Student: The target is an SCP2 sterol-binding domain-containing protein from Acidithiobacillus, possibly just one domain of it. Its sequence is: MERFLSIPWMEAYAAHCSADEALAAALKGFNASIEYGWLDTDYPNVYLTLVNGLPHGVTETLPKKAQLRVHASRETWMRIHQRELSGKKAFLTQQLQFRGSMLTLLKYMDPFNATFRRMGDIPANF

The starting minibinder, 64 residues long, is: MTLEELRKAFEEKLARKLERVIREGGGSLSADEELDRLLRIYRRFLSKEFKSVEEIEELEKEID

Co-folded model of the target and the binder:
């Protein structure tokens, strides 16, 4: 069992999401690197690069662009992983702190929320 | 204003409205409903090829 948002965890998570044809179709056209991070824990950020909605790399080194950044406390990430709190609700309550284009977030809100729900499919330590 | 300028102004207004919903809504049910409403407005904006100023202005009124 890998640590939540470690490189091996994120690689398994990204592969899992990309195997869902409906989710992949909903993310078609999305090209960005997403920074996943922590508000209250001294773990490194992890970056997932998507090209046309498909995973093209996971790193802990800042890519040229991290157009979207999402951060939460350890407790908030645990609740999202346990599906006690949806990504959308976490965003609306500012427990998930987002930096990036609000229009991009709005455009892809439904598939992003689905990807947050899929986090619970991959076992993790916190 | 040109159609391109109006499209840009529409997107800026929509982004500002979303920021207010998040900042002021406190995660309430009404904030959740408002987010879904703005999502539907933006989907309509993205799916439509506007041919006149009036078409954009009618959709912009729905943001409020």
């Amino acid at each position: 069992m890998e640590r939540f948002l470690s490189i091996p965890w994120m690689e398994a998570y990204a592969a899992h999401c990309s195997a869902d044809e409906a989710l992949a179709a909903a993310l078609k056209g999305f090209n960005a690197s997403i920074e996943y991070g922590w508000l209250d824990t001294d773990y490194p950020n992890v970056y997932l690069t998507l090209v046309n909605g498909l995973p093209h790399g996971v790193t802990e080194t800042l890519p040229k662009k991290a157009q979207l950044r999402v951060h939460a406390s350890r407790e908030t990430w645990m609740r999202i992983h346990q599906r006690e709190l949806s990504g959308k609700k976490a965003f609306l309550t500012q427990q998930l702190q987002f930096r990036g284009s609000m229009l991009t977030l709005l455009k892809y809100m439904d598939p992003f929320n689905a990807t947050f729900r899929r986090m619970g499919d991959i076992p993790a330590n916190f | 204003m040109t159609l391109e300028e109006l499209r840009k102004a529409f997107e800026e207004k929509l982004a500002r409205k979303l920021e207010r919903v998040i900042r002021e809504g406190g995660g309430s049910l009404s904030a959740d409903e408002e987010l879904d409403r703005l999502l539907r407005i933006y989907r309509r904006f993205l799916s439509k090829e506007f041919k006149s100023v009036e078409e954009i202005e009618e959709l912009e009124k729905e943001i409020d």

What site does it occupy?

Tutor: A mostly helical surface, where the target's hydrophobic Phe91, Leu92, Met102, Leu103, Leu106 and Met109 lie alongside Lys88, Lys89, Gln94, Lys107 and Asp110. The binder covers it with its first two helices and the loop between them. All structures and outcomes here are computed predictions, with no experiment to confirm them. Each mutant is compared with the baseline, the best design so far.

Student: What does glycine in place of the binder's Ala31 do?

Tutor: It is predicted to destabilize the complex greatly. Ala31, in helix 2, only grazes target Leu92, yet the mutant has no reliable placement on the target. So slight a contact hardly explains that; glycine's flexibility may weaken the helix.

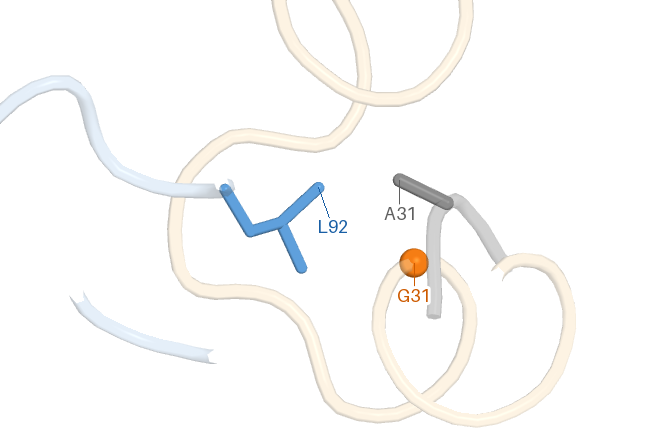
Glycine (orange) in place of binder Ala31 (gray), with target Leu92 (blue). Throughout, dashed lines are the polar contacts of just the one model drawn; the discussion ignores those that don't recur across predictions.

Student: And phenylalanine in place of Ile22, with glutamine in place of Asp36?

Tutor: Together they are predicted to destabilize the complex severely. Ile22, in helix 1, rests against target Phe91 and Gln94, with a backbone hydrogen bond to the latter. Asp36, in helix 2, forms a salt bridge with target Lys88. The mutant's position is uncertain, and either the bulky ring or the lost charge could be responsible.

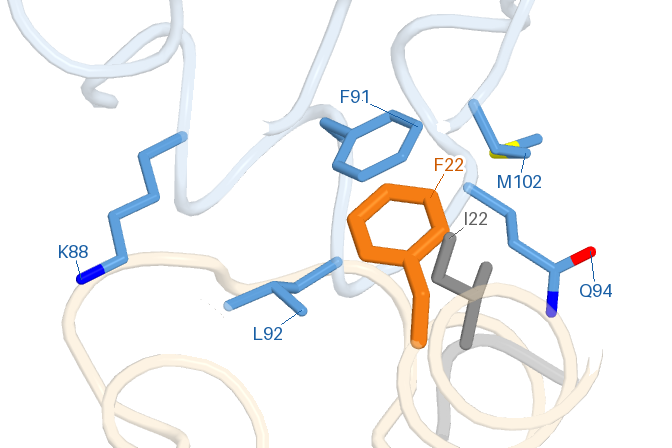
Phenylalanine in place of Ile22, overlaid on the baseline pose, with target Lys88, Phe91, Leu92, Gln94 and Met102.

Student: What about tyrosine in place of Leu18 and aspartate in place of Gly27?

Tutor: This pair is predicted to destabilize the complex sharply. Leu18, in helix 1, meets target Met102 and Leu106, while the loop's Gly27 hydrogen-bonds through its backbone to target Lys89 and Leu92. No dependable arrangement emerges afterward. Tyrosine might crowd the hydrophobic patch, or aspartate might restrict the loop's shape.

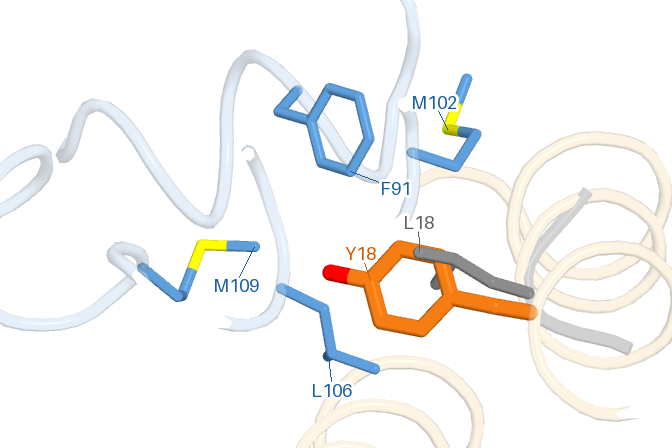
Tyrosine in place of Leu18, overlaid on the baseline pose, with target Phe91, Met102, Leu106 and Met109.

Student: How does phenylalanine in place of Leu46 fare?

Tutor: It is predicted to destabilize the complex by a wide margin. Leu46, late in helix 2, lies against target Lys107. The mutant cannot be placed with confidence, so a poor fit of the rigid ring is only an inference.

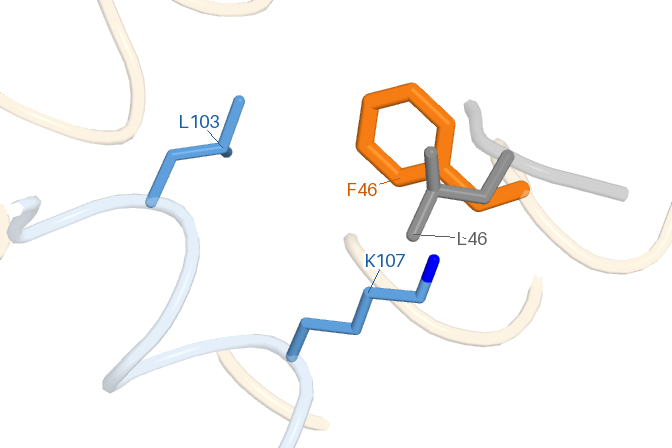
Phenylalanine in place of Leu46, with target Leu103 and Lys107.

Student: And arginine in place of Tyr42?

Tutor: Arginine is predicted to destabilize the complex strongly. Tyr42, in helix 2, spans target Leu103, Leu106 and Lys107, whereas the mutant has no clear binding mode. A flexible, positive side chain probably suits neither the two leucines nor the lysine.

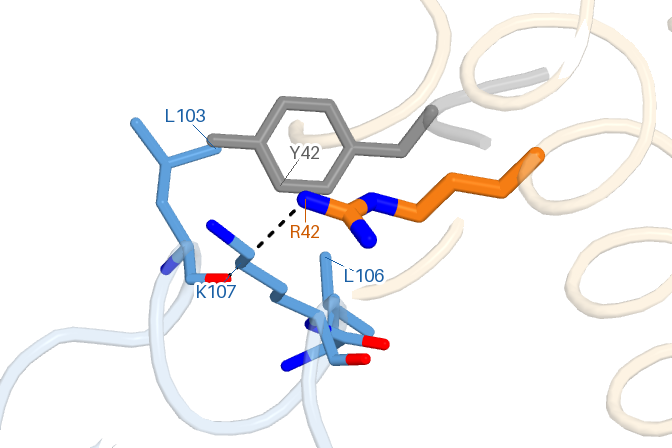
Arginine in place of Tyr42, with target Leu103, Leu106 and Lys107.

Student: What follows from aspartate in place of Glu11 and glutamine in place of Leu14?

Tutor: They are predicted to destabilize the complex greatly. Both original residues, in helix 1, touch target Leu103, and Leu14 also reaches Leu106. The mutant's contacts are uncertain. Shortening one side chain and making the other polar could each leave those leucines poorly covered.

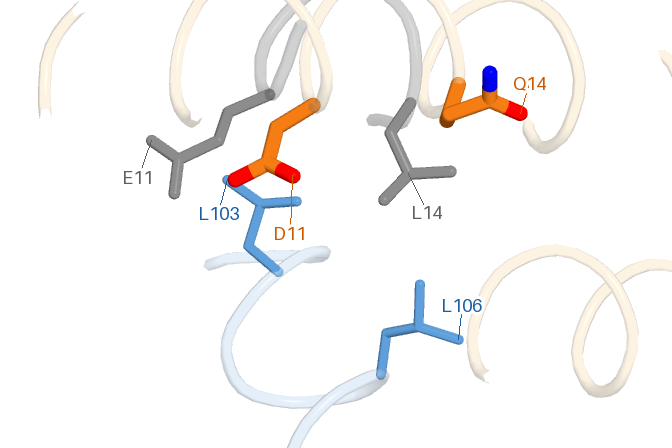
Aspartate in place of Glu11 and glutamine in place of Leu14, overlaid on the baseline pose, with target Leu103 and Leu106.

Student: What about alanine in place of both Ser47 and Glu58?

Tutor: These are predicted to stabilize the complex, and the mutant replaces the starting design as the baseline. Neither position, in helices 2 and 3 respectively, touches the target consistently before or after, so contacts don't explain the gain. Alanine favors helices and may firm up the fold.

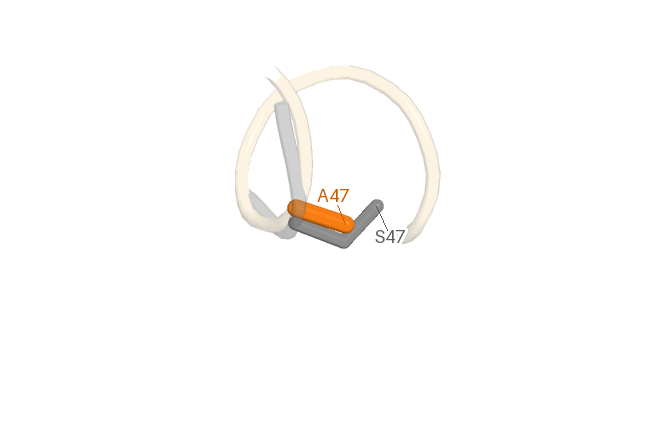
Alanine in place of Ser47, with no target residue near enough to draw.

Student: And aspartate in place of Glu34, with glutamate in place of Asp36?

Tutor: The exchange is predicted to destabilize the complex severely. In helix 2, Glu34 has no lasting target contact, while Asp36 pairs with target Lys88. Charge is conserved, yet the mutant has no trustworthy placement. Altered reach or aspartate's lower helix preference might matter.

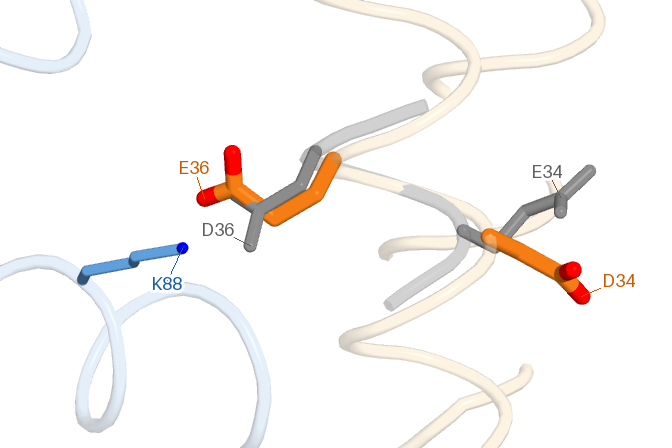
Glutamate in place of Asp36 and aspartate in place of Glu34, overlaid on the baseline pose, with target Lys88.

Student: How about alanine in place of Ser30 and phenylalanine in place of Tyr42?

Tutor: That combination is predicted to destabilize the complex strongly. The contacts offer no explanation: position 30 makes no steady ones either way, and phenylalanine still meets target Leu103, Leu106 and Lys107. Serine may cap the start of helix 2, but this mutant cannot separate that from the lost tyrosine hydroxyl.

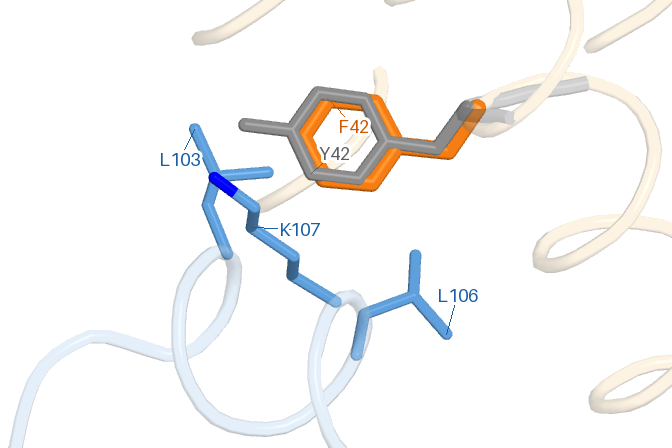
Phenylalanine in place of Tyr42, with target Leu103, Leu106 and Lys107.

Student: What do glutamate in place of Asp32 and lysine in place of Arg43 do?

Tutor: They are predicted to stabilize the complex, so both helix 2 mutations join the baseline. The longer Glu32 stays against target Leu92 and shifts its salt bridge from Lys88 to Lys89. Lys43 keeps arginine's bridge to target Asp110. Either charge pair may have better geometry.

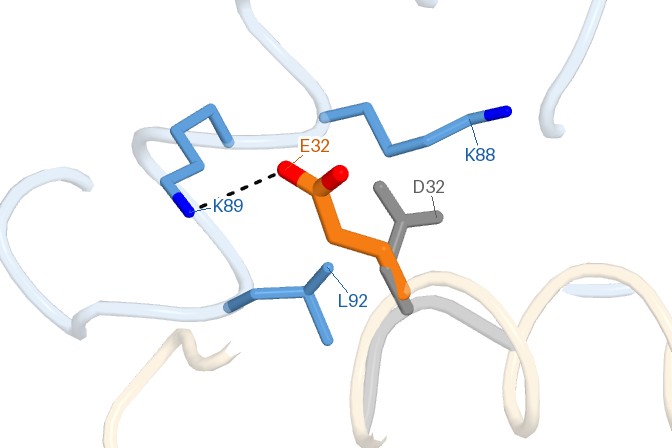
Glutamate in place of Asp32, with target Lys88, Lys89 and Leu92.

Student: And glutamine in place of Ala31, with methionine in place of Leu46?

Tutor: This mutant is predicted to destabilize the complex greatly. Gln31 only brushes target Leu92, as alanine does, and Met46 gives up leucine's contact with target Lys107. Elsewhere, binder Ile22 loses its packing against Phe91 and Gln94, although it and Arg23 gain backbone hydrogen bonds to Gln94, and binder Ala15 reaches Met102. The lost packing may outweigh those gains.

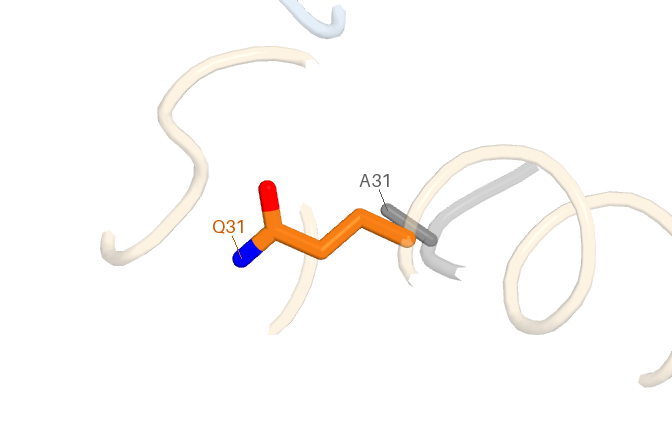
Glutamine in place of Ala31, with no target residue near enough to draw.

Student: What about valine in place of Ile22 and phenylalanine in place of Tyr42?

Tutor: Predicted stability is about the same, so the baseline stays. Val22 retains the contacts with target Phe91 and Gln94 and makes a backbone hydrogen bond to Gln94, which the current baseline lacks. Phe42 keeps tyrosine's three partners. The hydroxyl looks dispensable here, which casts suspicion on the earlier Ser30 mutation.

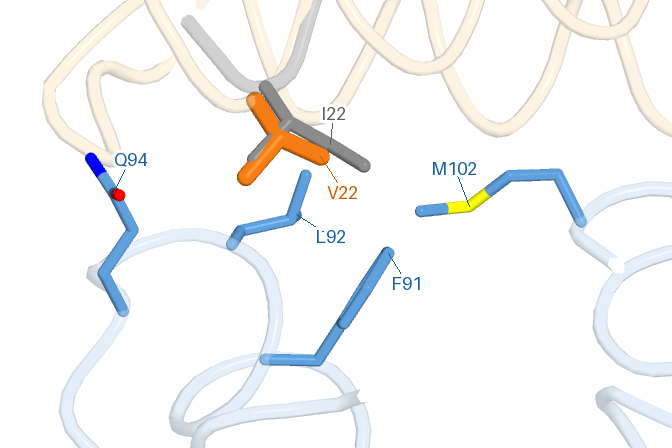
Valine in place of Ile22, with target Phe91, Leu92, Gln94 and Met102.

Student: And aspartate in place of Glu32, with isoleucine in place of Leu35?

Tutor: The two are predicted to destabilize the complex sharply. Asp32 still touches target Leu92 but bridges to Lys88 instead of Lys89. Ile35, in helix 2, keeps target Lys88 and Leu92 but loses Met109, perhaps because it branches closer to the backbone. Binder Gly27 gains a backbone hydrogen bond with Leu92, while binder Ile22 loses its packing against Gln94. Neither mutation can be blamed alone.

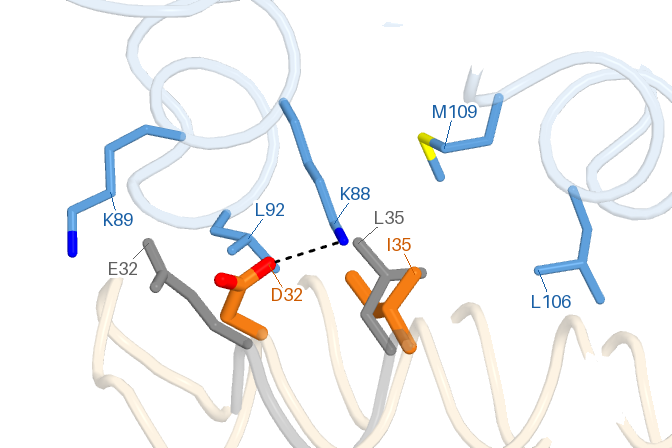
Isoleucine in place of Leu35 and aspartate in place of Glu32, with target Lys88, Lys89, Leu92, Leu106 and Met109.

Student: What if aspartate in place of Glu32 comes with isoleucine in place of Leu38?

Tutor: That is predicted to destabilize the complex, though less severely. Asp32 keeps the bridge to target Lys89 but loses Leu92, and position 38, in helix 2, just skims target Leu106 either way. Binder Ala15 and Leu18 gain Met102 and Leu105 respectively, but binder Ile22 loses Phe91 and Gln94, and Leu35 loses Met109. The helices may sit less snugly overall.

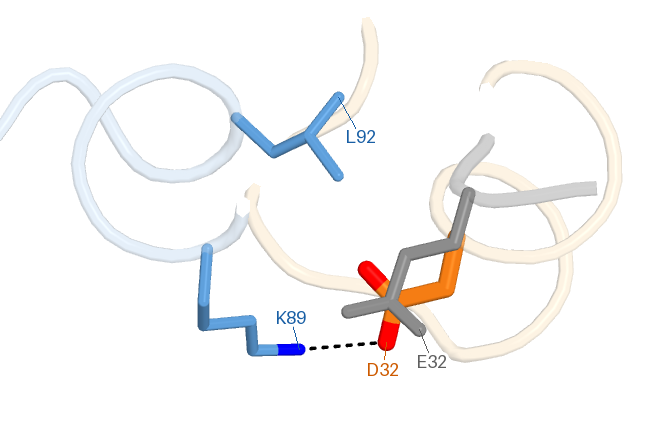
Aspartate in place of Glu32, with target Lys89 and Leu92.

Student: How does phenylalanine in place of Leu14 fare?

Tutor: It is predicted to destabilize the complex greatly. Leu14 nestles against target Leu103 and Leu106, while the mutant has no reliable docking position. Since phenylalanine is also hydrophobic, size and shape probably matter here.

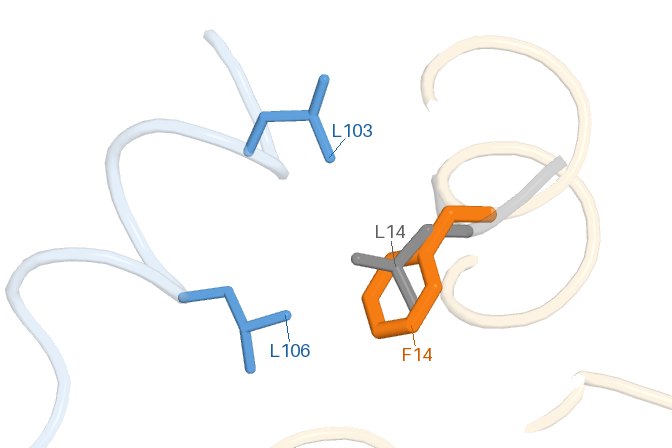
Phenylalanine in place of Leu14, with target Leu103 and Leu106.

Student: And lysine in place of Leu39?

Tutor: Lysine is predicted to stabilize the complex and enters the baseline. Leu39, in helix 2, touches target Leu106. Lys39 instead lies along target Met109 and Asp110, forming a salt bridge with the latter, while binder Leu38 settles against Leu106. Lysine plausibly suits this boundary because its carbon chain covers nonpolar surface and its tip reaches the acid.

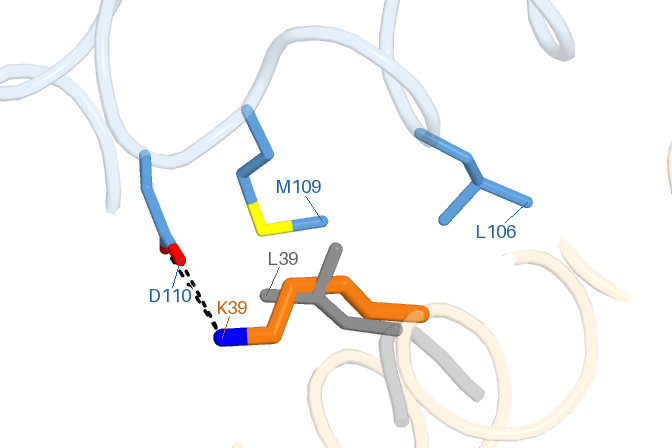
Lysine in place of Leu39, with target Leu106, Met109 and Asp110.

Student: What about glutamate in place of Asp36 and phenylalanine in place of Tyr42?

Tutor: They are predicted to leave stability essentially unchanged, and neither is kept. Phe42 preserves the ring's contacts. Glu36 maintains the bridge to target Lys88 but approaches the like-charged Asp110, possibly offsetting any benefit. Glutamate thus seems tolerable here, hinting that its earlier partner, Asp34, carries the cost, although the baselines differ.

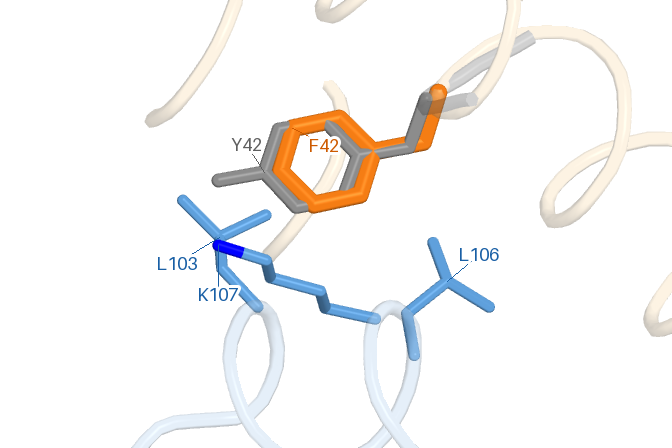
Phenylalanine in place of Tyr42, with target Leu103, Leu106 and Lys107.

Student: Which design comes out best overall?

Tutor: The one with alanine in place of Ser47 and Glu58, glutamate in place of Asp32, and lysine in place of Arg43 and Leu39. Together these are predicted to stabilize the complex greatly relative to the start, with a confidently modelled interface. Its sequence is: MTLEELRKAFEEKLARKLERVIREGGGSLSAEEELDRLKRIYKRFLAKEFKSVEEIEALEKEID

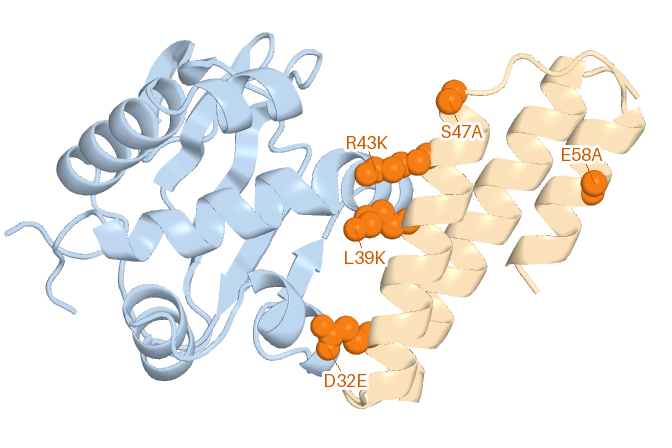
The whole final complex, with the target pale blue, the binder pale orange and side chains that differ from the start as orange spheres.

Student: So what does this target want from a binder?

Tutor: The predictions favor a closely fitted hydrophobic center. Binder Leu14, Leu18 and Leu38 cover the target's Met102, Leu103 and Leu106 patch, Leu35 reaches Leu92 and Met109, and Leu46 meets Lys107. Position 42 suits tyrosine or phenylalanine, and position 22 isoleucine or valine, while Gly27 offers its backbone to target Lys89.

Around that center, they favor complementary charges: an acid at 36 for target Lys88, and lysines at 39 and 43 for target Asp110. Binder Glu32 rests on Leu92, though its salt bridge is absent from the final model.

They disfavor phenylalanine at 14 or 46, arginine at 42 and glycine at 31. Paired mutations also suggest, less certainly, avoiding rings at 18 or 22, a polar residue at 14, isoleucine at 35, and changes that might weaken the start of helix 2.